# Designing a minibinder against an Alteromonadales galectin

The surface that the binder covers on this galectin from Alteromonadales is made of short helical stretches and nearby loops, with a mixture of charged, polar and nonpolar side chains. All structures and binding outcomes described here are computed rather than measured.

The target sequence, which may be one domain of the protein: MITDGELTLKSGFKYQVELHSVKTDSMGNLHGGTFKNNTDFQAQIKRDARTAGSWKAVQEMNIQFYYHGNTFHCDILVQDLLEDYPVFQVVKELSM

The starting minibinder: SELEEILRIPFSPEDREELVGALRELIDAIRGGASLEEARERFRELFRAKKEETESVDLMEALMLVGRRIRRSPSVEVLRRFLEAVLERIQ

In silico complex, binder last:
Amino acid sequence: MITDGELTLKSGFKYQVELHSVKTDSMGNLHGGTFKNNTDFQAQIKRDARTAGSWKAVQEMNIQFYYHGNTFHCDILVQDLLEDYPVFQVVKELSM
Amino acid sequence: SELEEILRIPFSPEDREELVGALRELIDAIRGGASLEEARERFRELFRAKKEETESVDLMEALMLVGRRIRRSPSVEVLRRFLEAVLERIQ
């Protein structure tokens, strides 16, 4: 575990997650990472997918966390939503 | 369990047929001598292709649950037993 982060789903639900890796460039910009999955997140993401009619529509979400003196607030795309350690990629960093 | 979760999914006939095909492909590869890692790679390719082809929530949920079981399986024999159990129950 590196730090705790907060996921905000497209539906608005929020989940605290344990980040297990964080990838930043030499300028400190976030590119991606991994987090530990949990049962509550999985249950909600399944409900959201059924409501949206698409798994692709629920892969987009927001992450916020503090790491090495910086607050990161990013729109992300999460791969493999049901895996033990989903991988995320940054789509847009909201603090420029 | 993944088996119980899959059995609760209300598949359309089309989605059931797609799932059956995927399971048979993996089982055939294993019976043909595929290692656990080869079976995992075969599944990743299949999953990637289906993700691009379909918007079905039910089919994708089932494939995600199969993927989770594939990652957690300690041996190809355990994986084969799981795949066969799913196939037996859904076809």

Each design is made from the running best and compared with it. At first this is the starting minibinder, which the calculation cannot place on the target with confidence.

## Binder helix 4 and its neighbors

What does E61Q/R71E do in binder helix 4? It is predicted to impair binding. One mutation removes a negative charge and the other turns a positive charge negative. Neither this design nor the start has a reliable pose, so contacts cannot explain the result.

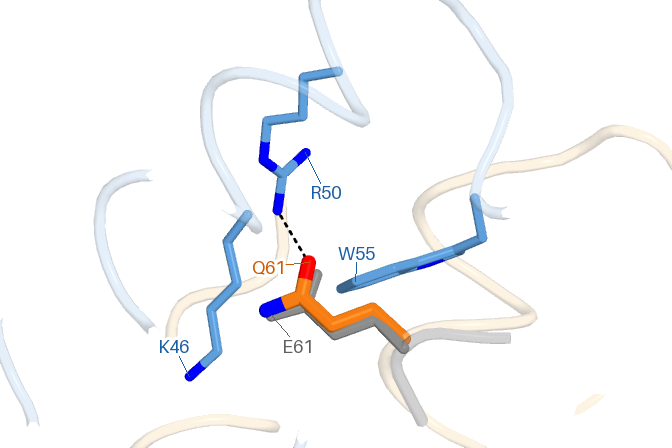
E61Q is shown near target Lys46, Arg50 and Trp55, with the old side chain gray, the new one orange and the target's residues blue. These views use one predicted model apiece and draw its polar contacts as dashes; the text follows the consensus of the predictions, so the two can differ.

How does E61Q/R71I fare, with a nonpolar isoleucine at position 71? The calculation disfavors it, and the pose stays uncertain. E61Q is common to both designs so far, but both also remove binder Arg71, so neither change can be singled out.

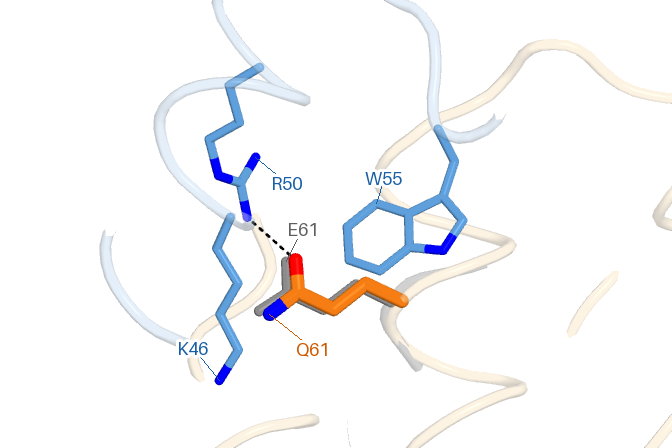
E61Q is shown with target Lys46, Arg50 and Trp55.

What follows from E5F/E61N, which replaces glutamates in helices 1 and 4? Predicted affinity decreases. The binder trades negative charges for an aromatic ring and a short amide, but there is no dependable placement from which to read their effects.

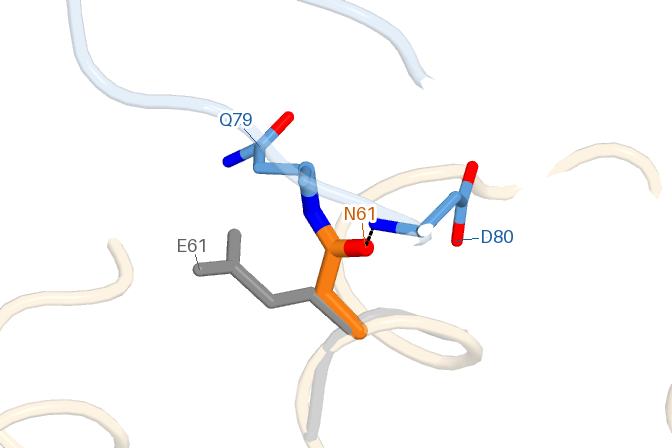
E61N appears near target Gln79 and Asp80, with the old binder laid onto the new pose.

What about K51A/V57P, in helices 3 and 4? This pair is predicted to impair binding. Alanine removes a long, charged side chain, and proline restricts the backbone. With the pose still unresolved, it is unclear whether either effect matters.

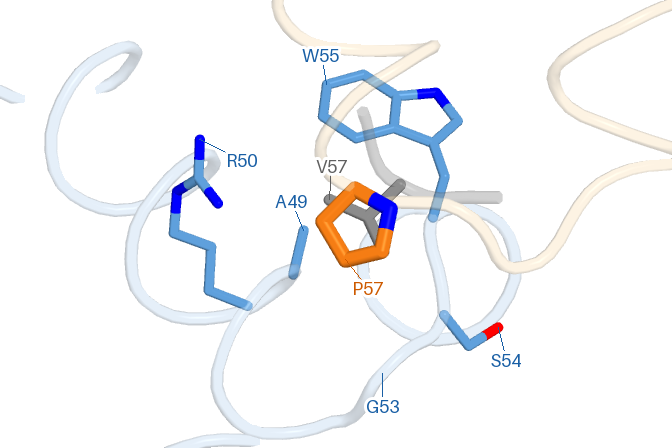
V57P is drawn with target Ala49, Arg50, Gly53, Ser54 and Trp55.

How does the design respond to M64R/L65S in helix 4? Its predicted affinity decreases. Making adjacent nonpolar residues charged and polar may remove useful packing surface, though the model offers no trustworthy contacts to confirm this.

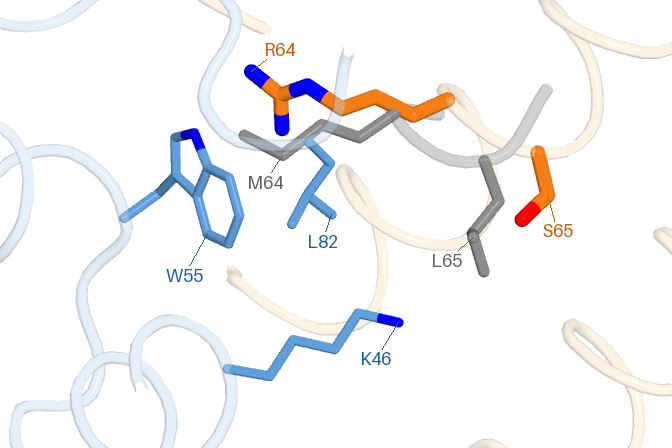
M64R/L65S is shown beside target Lys46, Trp55 and Leu82.

## Binder helix 3 and the adjoining loop

What does K51S do by itself in helix 3? Predicted affinity is essentially unchanged. Shortening lysine to a small, neutral serine leaves the binder without a settled position, and the start remains the running best.

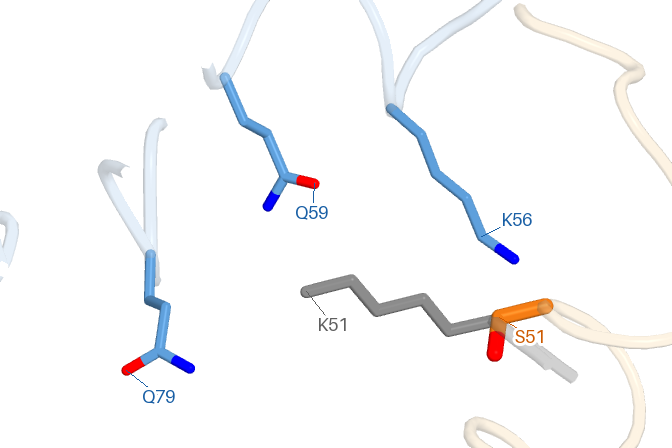
K51S is shown with target Lys56, Gln59 and Gln79.

How does E52F/E61R compare, with phenylalanine in helix 3 and a reversed charge in helix 4? It is disfavored by the calculation, again without a reliable pose to say why. Every design so far that replaces binder Glu61 has fallen behind, but each has carried a second mutation.

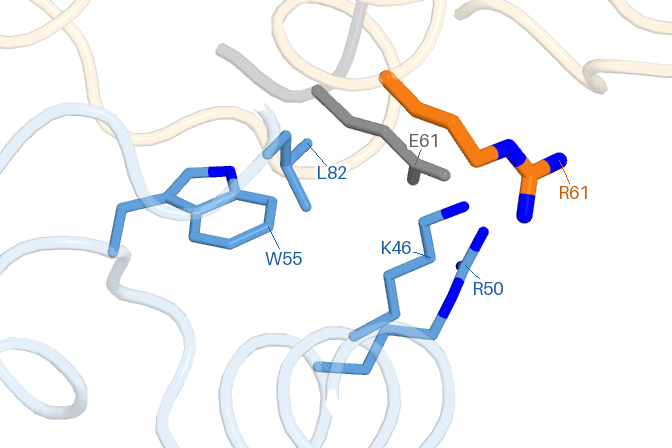
E61R appears with target Lys46, Arg50, Trp55 and Leu82.

What happens with K51S/T54E, which pairs the serine with a glutamate in the loop after helix 3? The pair is predicted to improve binding, and this design becomes the running best. The binder now takes a well-defined position, in which its Glu54 forms a salt bridge with target Lys56, while its Ser51 makes no lasting contact.

Since K51S alone makes little difference, T54E is the likely source of the gain, although the mutations could act together. Glutamate offers the target lysine an opposite charge and a longer reach than threonine does.

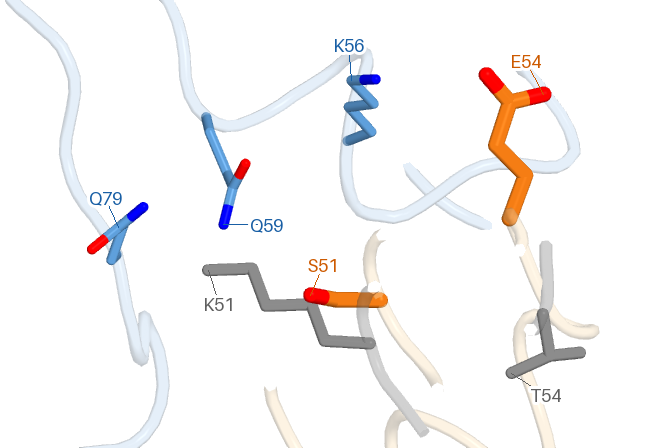
K51S/T54E is drawn with target Lys56, Gln59 and Gln79.

## Around target Leu82 and Glu83

What is the effect of L65R/R71H in helix 4? Predicted affinity decreases sharply. In the running best, binder Leu65 rests against target Leu82, and binder Arg71 lies along target Glu83 and pairs with its charge. After the mutations, the binder can no longer be placed reliably. Arginine at 65 would bring a charge against a leucine, while the shorter, mostly neutral histidine is a poor substitute in a salt bridge. Either could contribute.

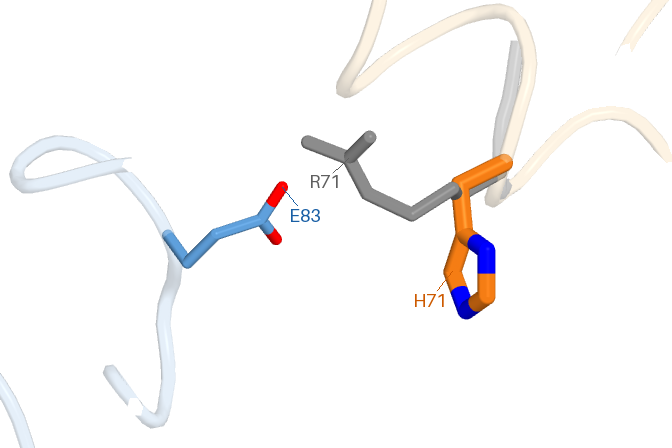
R71H is shown by target Glu83, with the variant laid onto the earlier design's pose.

And what of F47Y/R71V, in helices 3 and 4? The calculation strongly favors it, and both mutations join the running best. Binder Phe47 only grazes target Asp80, whereas Tyr47 hydrogen-bonds to target Trp55 and sits against Leu82. Tyrosine plausibly suits this spot because it keeps a ring for packing and adds a hydroxyl.

Binder Val71 gives up the salt bridge to target Glu83 and only brushes Leu82 and Glu83. Elsewhere, binder Arg44 takes over the packing and charge pairing with Glu83, binder Phe43 settles against Leu82, and binder Glu61 loses its salt bridge to target Lys46. Fuller enclosure of Leu82 may explain the gain, but the credit cannot be divided between the mutations.

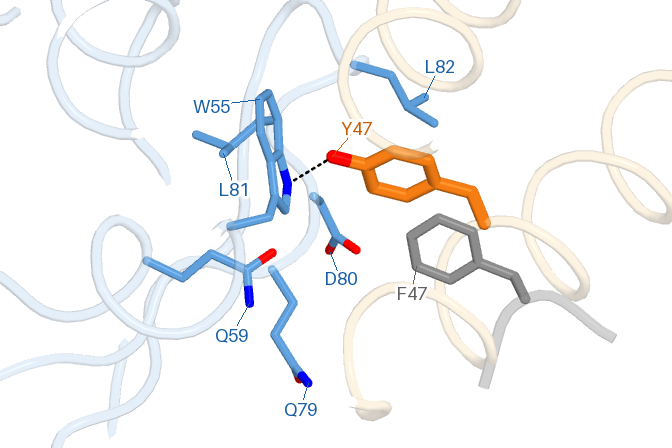
F47Y is shown among target Trp55, Gln59, Gln79, Asp80, Leu81 and Leu82.

How does M64L, an exchange of nonpolar residues in helix 4, affect the design? Predicted affinity increases, and Leu64 is carried forward. Both side chains lie against target Gln42, Lys46, Trp55, Leu81 and Leu82, so the contacts alone do not explain the difference. Leucine is branched and less flexible than methionine, and may fill the same space with less loss of freedom.

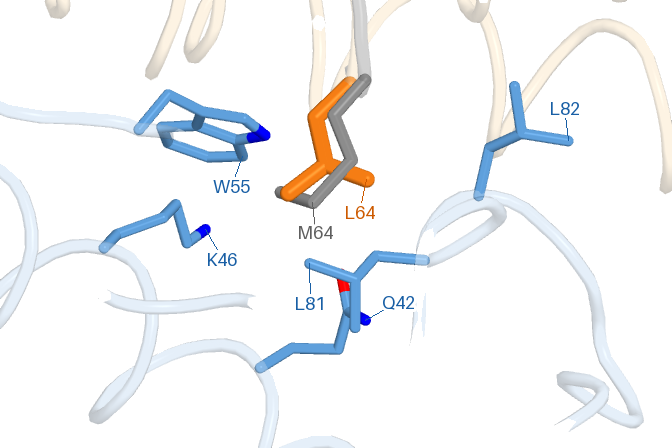
M64L is drawn with target Gln42, Lys46, Trp55, Leu81 and Leu82.

## Target Trp55 and the surrounding polar residues

What does G21A/S51A do, placing alanines in helices 2 and 3? It is predicted to impair binding. Binder position 21 has no steady contact with the target before or after. Binder Ser51 lightly touches target Trp55, Lys56 and Gln59, while Ala51 keeps only the touch on Gln59. The serine hydroxyl may suit this partly polar edge, but such faint contacts are weak evidence, and G21A could also be responsible.

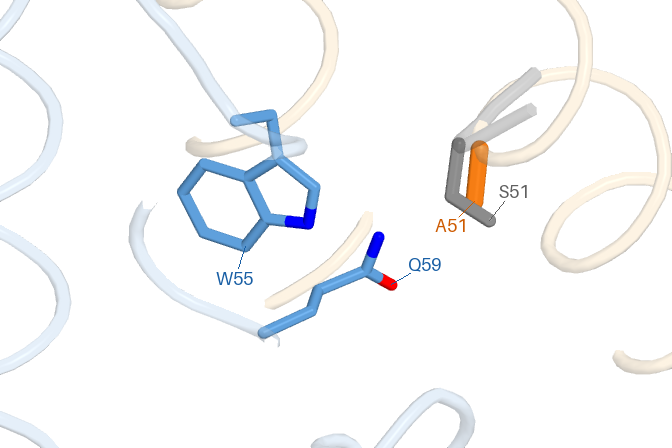
S51A appears beside target Trp55 and Gln59.

Where does E52Q/E61D, in helices 3 and 4, leave the design? It is strongly disfavored by the calculation. Binder Glu52 makes a backbone hydrogen bond to target Lys56 and also hydrogen-bonds to Gln79, whereas Gln52 hardly reaches either. Binder Asp61 keeps glutamate's packing against target Lys46 and its salt bridge with Arg50, and adds a bridge to Lys46.

Farther along helix 4, binder Arg68 loses its packing against target Leu82 and its hydrogen bonds to the backbone of Leu82 and Glu83. Small chemical changes thus appear to disturb distant parts of the interface, though this design alone cannot say which mutation does so.

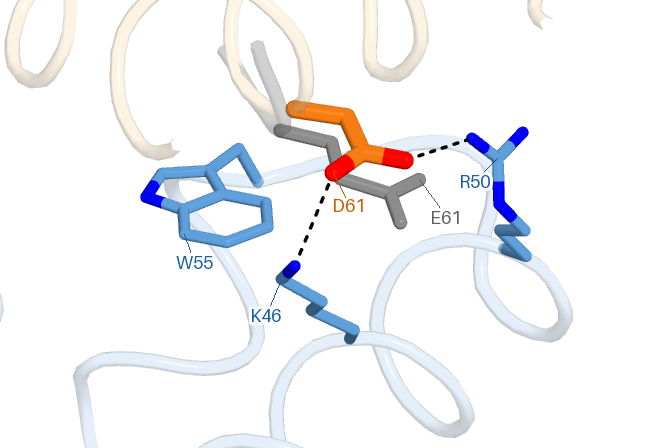
E61D is shown with target Lys46, Arg50 and Trp55.

What happens when R44A/R68L replaces arginines in helices 3 and 4 with nonpolar residues? Predicted affinity decreases steeply, and the pose becomes uncertain. In the running best, binder Arg44 pairs with target Glu83. Binder Arg68 pairs with target Asp84, lies against Leu82 and hydrogen-bonds to the backbone of that loop. Alanine and leucine side chains can supply none of these polar interactions, which probably explains the loss, although the share of each is unknown.

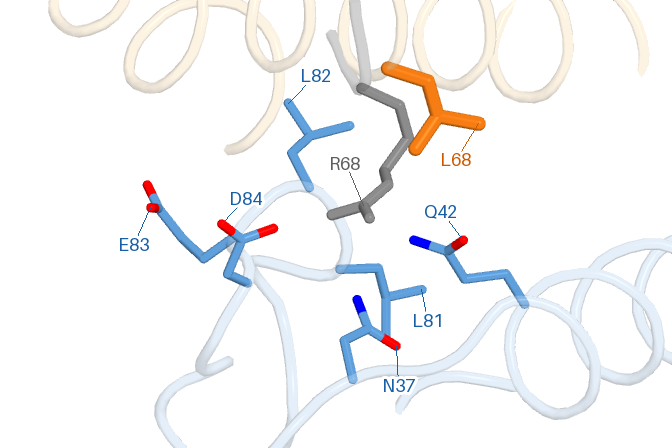
R68L is drawn with target Asn37, Gln42, Leu81, Leu82, Glu83 and Asp84.

How does M60L fare, with leucine for methionine at another position in helix 4? It is predicted to impair binding severely. Binder Met60 rests on target Trp55, and with Leu60 the calculation finds no convincing placement. Methionine's flexible, sulfur-containing chain may fit against the ring in a way that branched leucine cannot. The same exchange is favored at position 64, so its value depends on the surroundings.

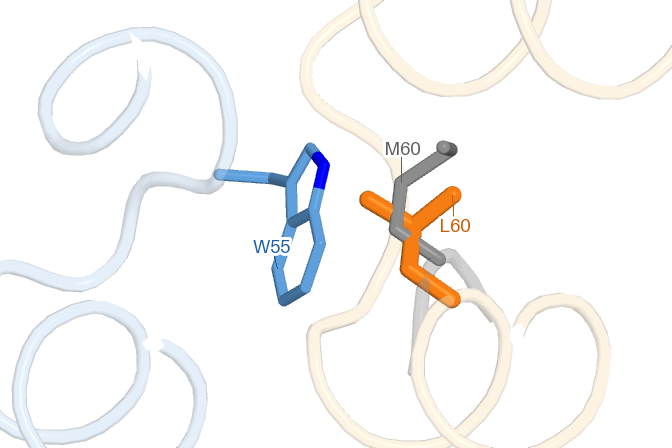
M60L is shown next to target Trp55.

What does E61D do on its own in helix 4? The calculation strongly disfavors it. Both acids lie against target Lys46 and form a salt bridge with Arg50, and aspartate adds a bridge to Lys46, so the contacts do not account for the loss. The shorter side chain may reach its partners only with poorer geometry. This mutation alone could explain much of the decline seen with E52Q/E61D.

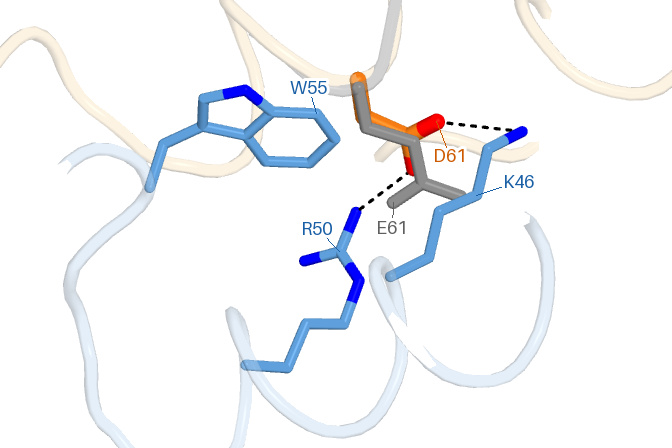
E61D appears with target Lys46, Arg50 and Trp55.

## The whole interface

The best design overall carries F47Y/K51S/T54E/M64L/R71V. Its predicted affinity is far higher than that of the start, and its interface is modelled with confidence.

Its sequence: SELEEILRIPFSPEDREELVGALRELIDAIRGGASLEEARERFRELYRAKSEEEESVDLMEALLLVGRRIVRSPSVEVLRRFLEAVLERIQ

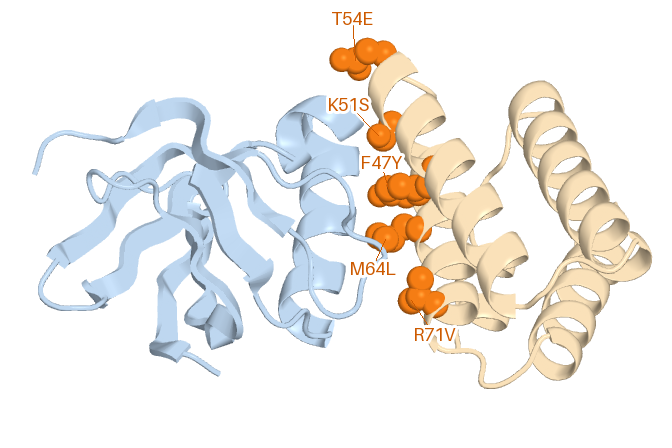
The whole final complex is shown with the target pale blue, the binder pale orange and the side chains that differ from the start as orange spheres.

What does this target want from a binder? The predictions favor a nonpolar center over target Trp55 and Leu82. On the binder, this means methionine at 60, leucine at 64, and Phe43, Tyr47 and Val71 gathered around the target's Leu82, with the tyrosine also hydrogen-bonding to its Trp55. The evidence for Tyr47 and Val71 applies to them as a pair.

Around that center, the predictions favor complementary charges. Acidic binder residues meet the target's basic ones: Glu5 at Lys46, Asp58 and Glu61 at Arg50, and Glu54 at Lys56, where the best design shows packing in place of the earlier salt bridge. Binder Arg44, Arg68 and Arg72 meet target Glu83 and Asp84, while binder Glu52 supplies hydrogen bonds to target Lys56 and Gln79.

The clearest changes to avoid in the binder are shortening Glu61 to aspartate and replacing Met60 with leucine. Paired mutations also argue against removing Arg44 and Arg68 together, or putting charged or polar residues at positions 64 and 65. On this surface, neither a conservative substitution nor an added salt bridge guarantees that predicted affinity is preserved.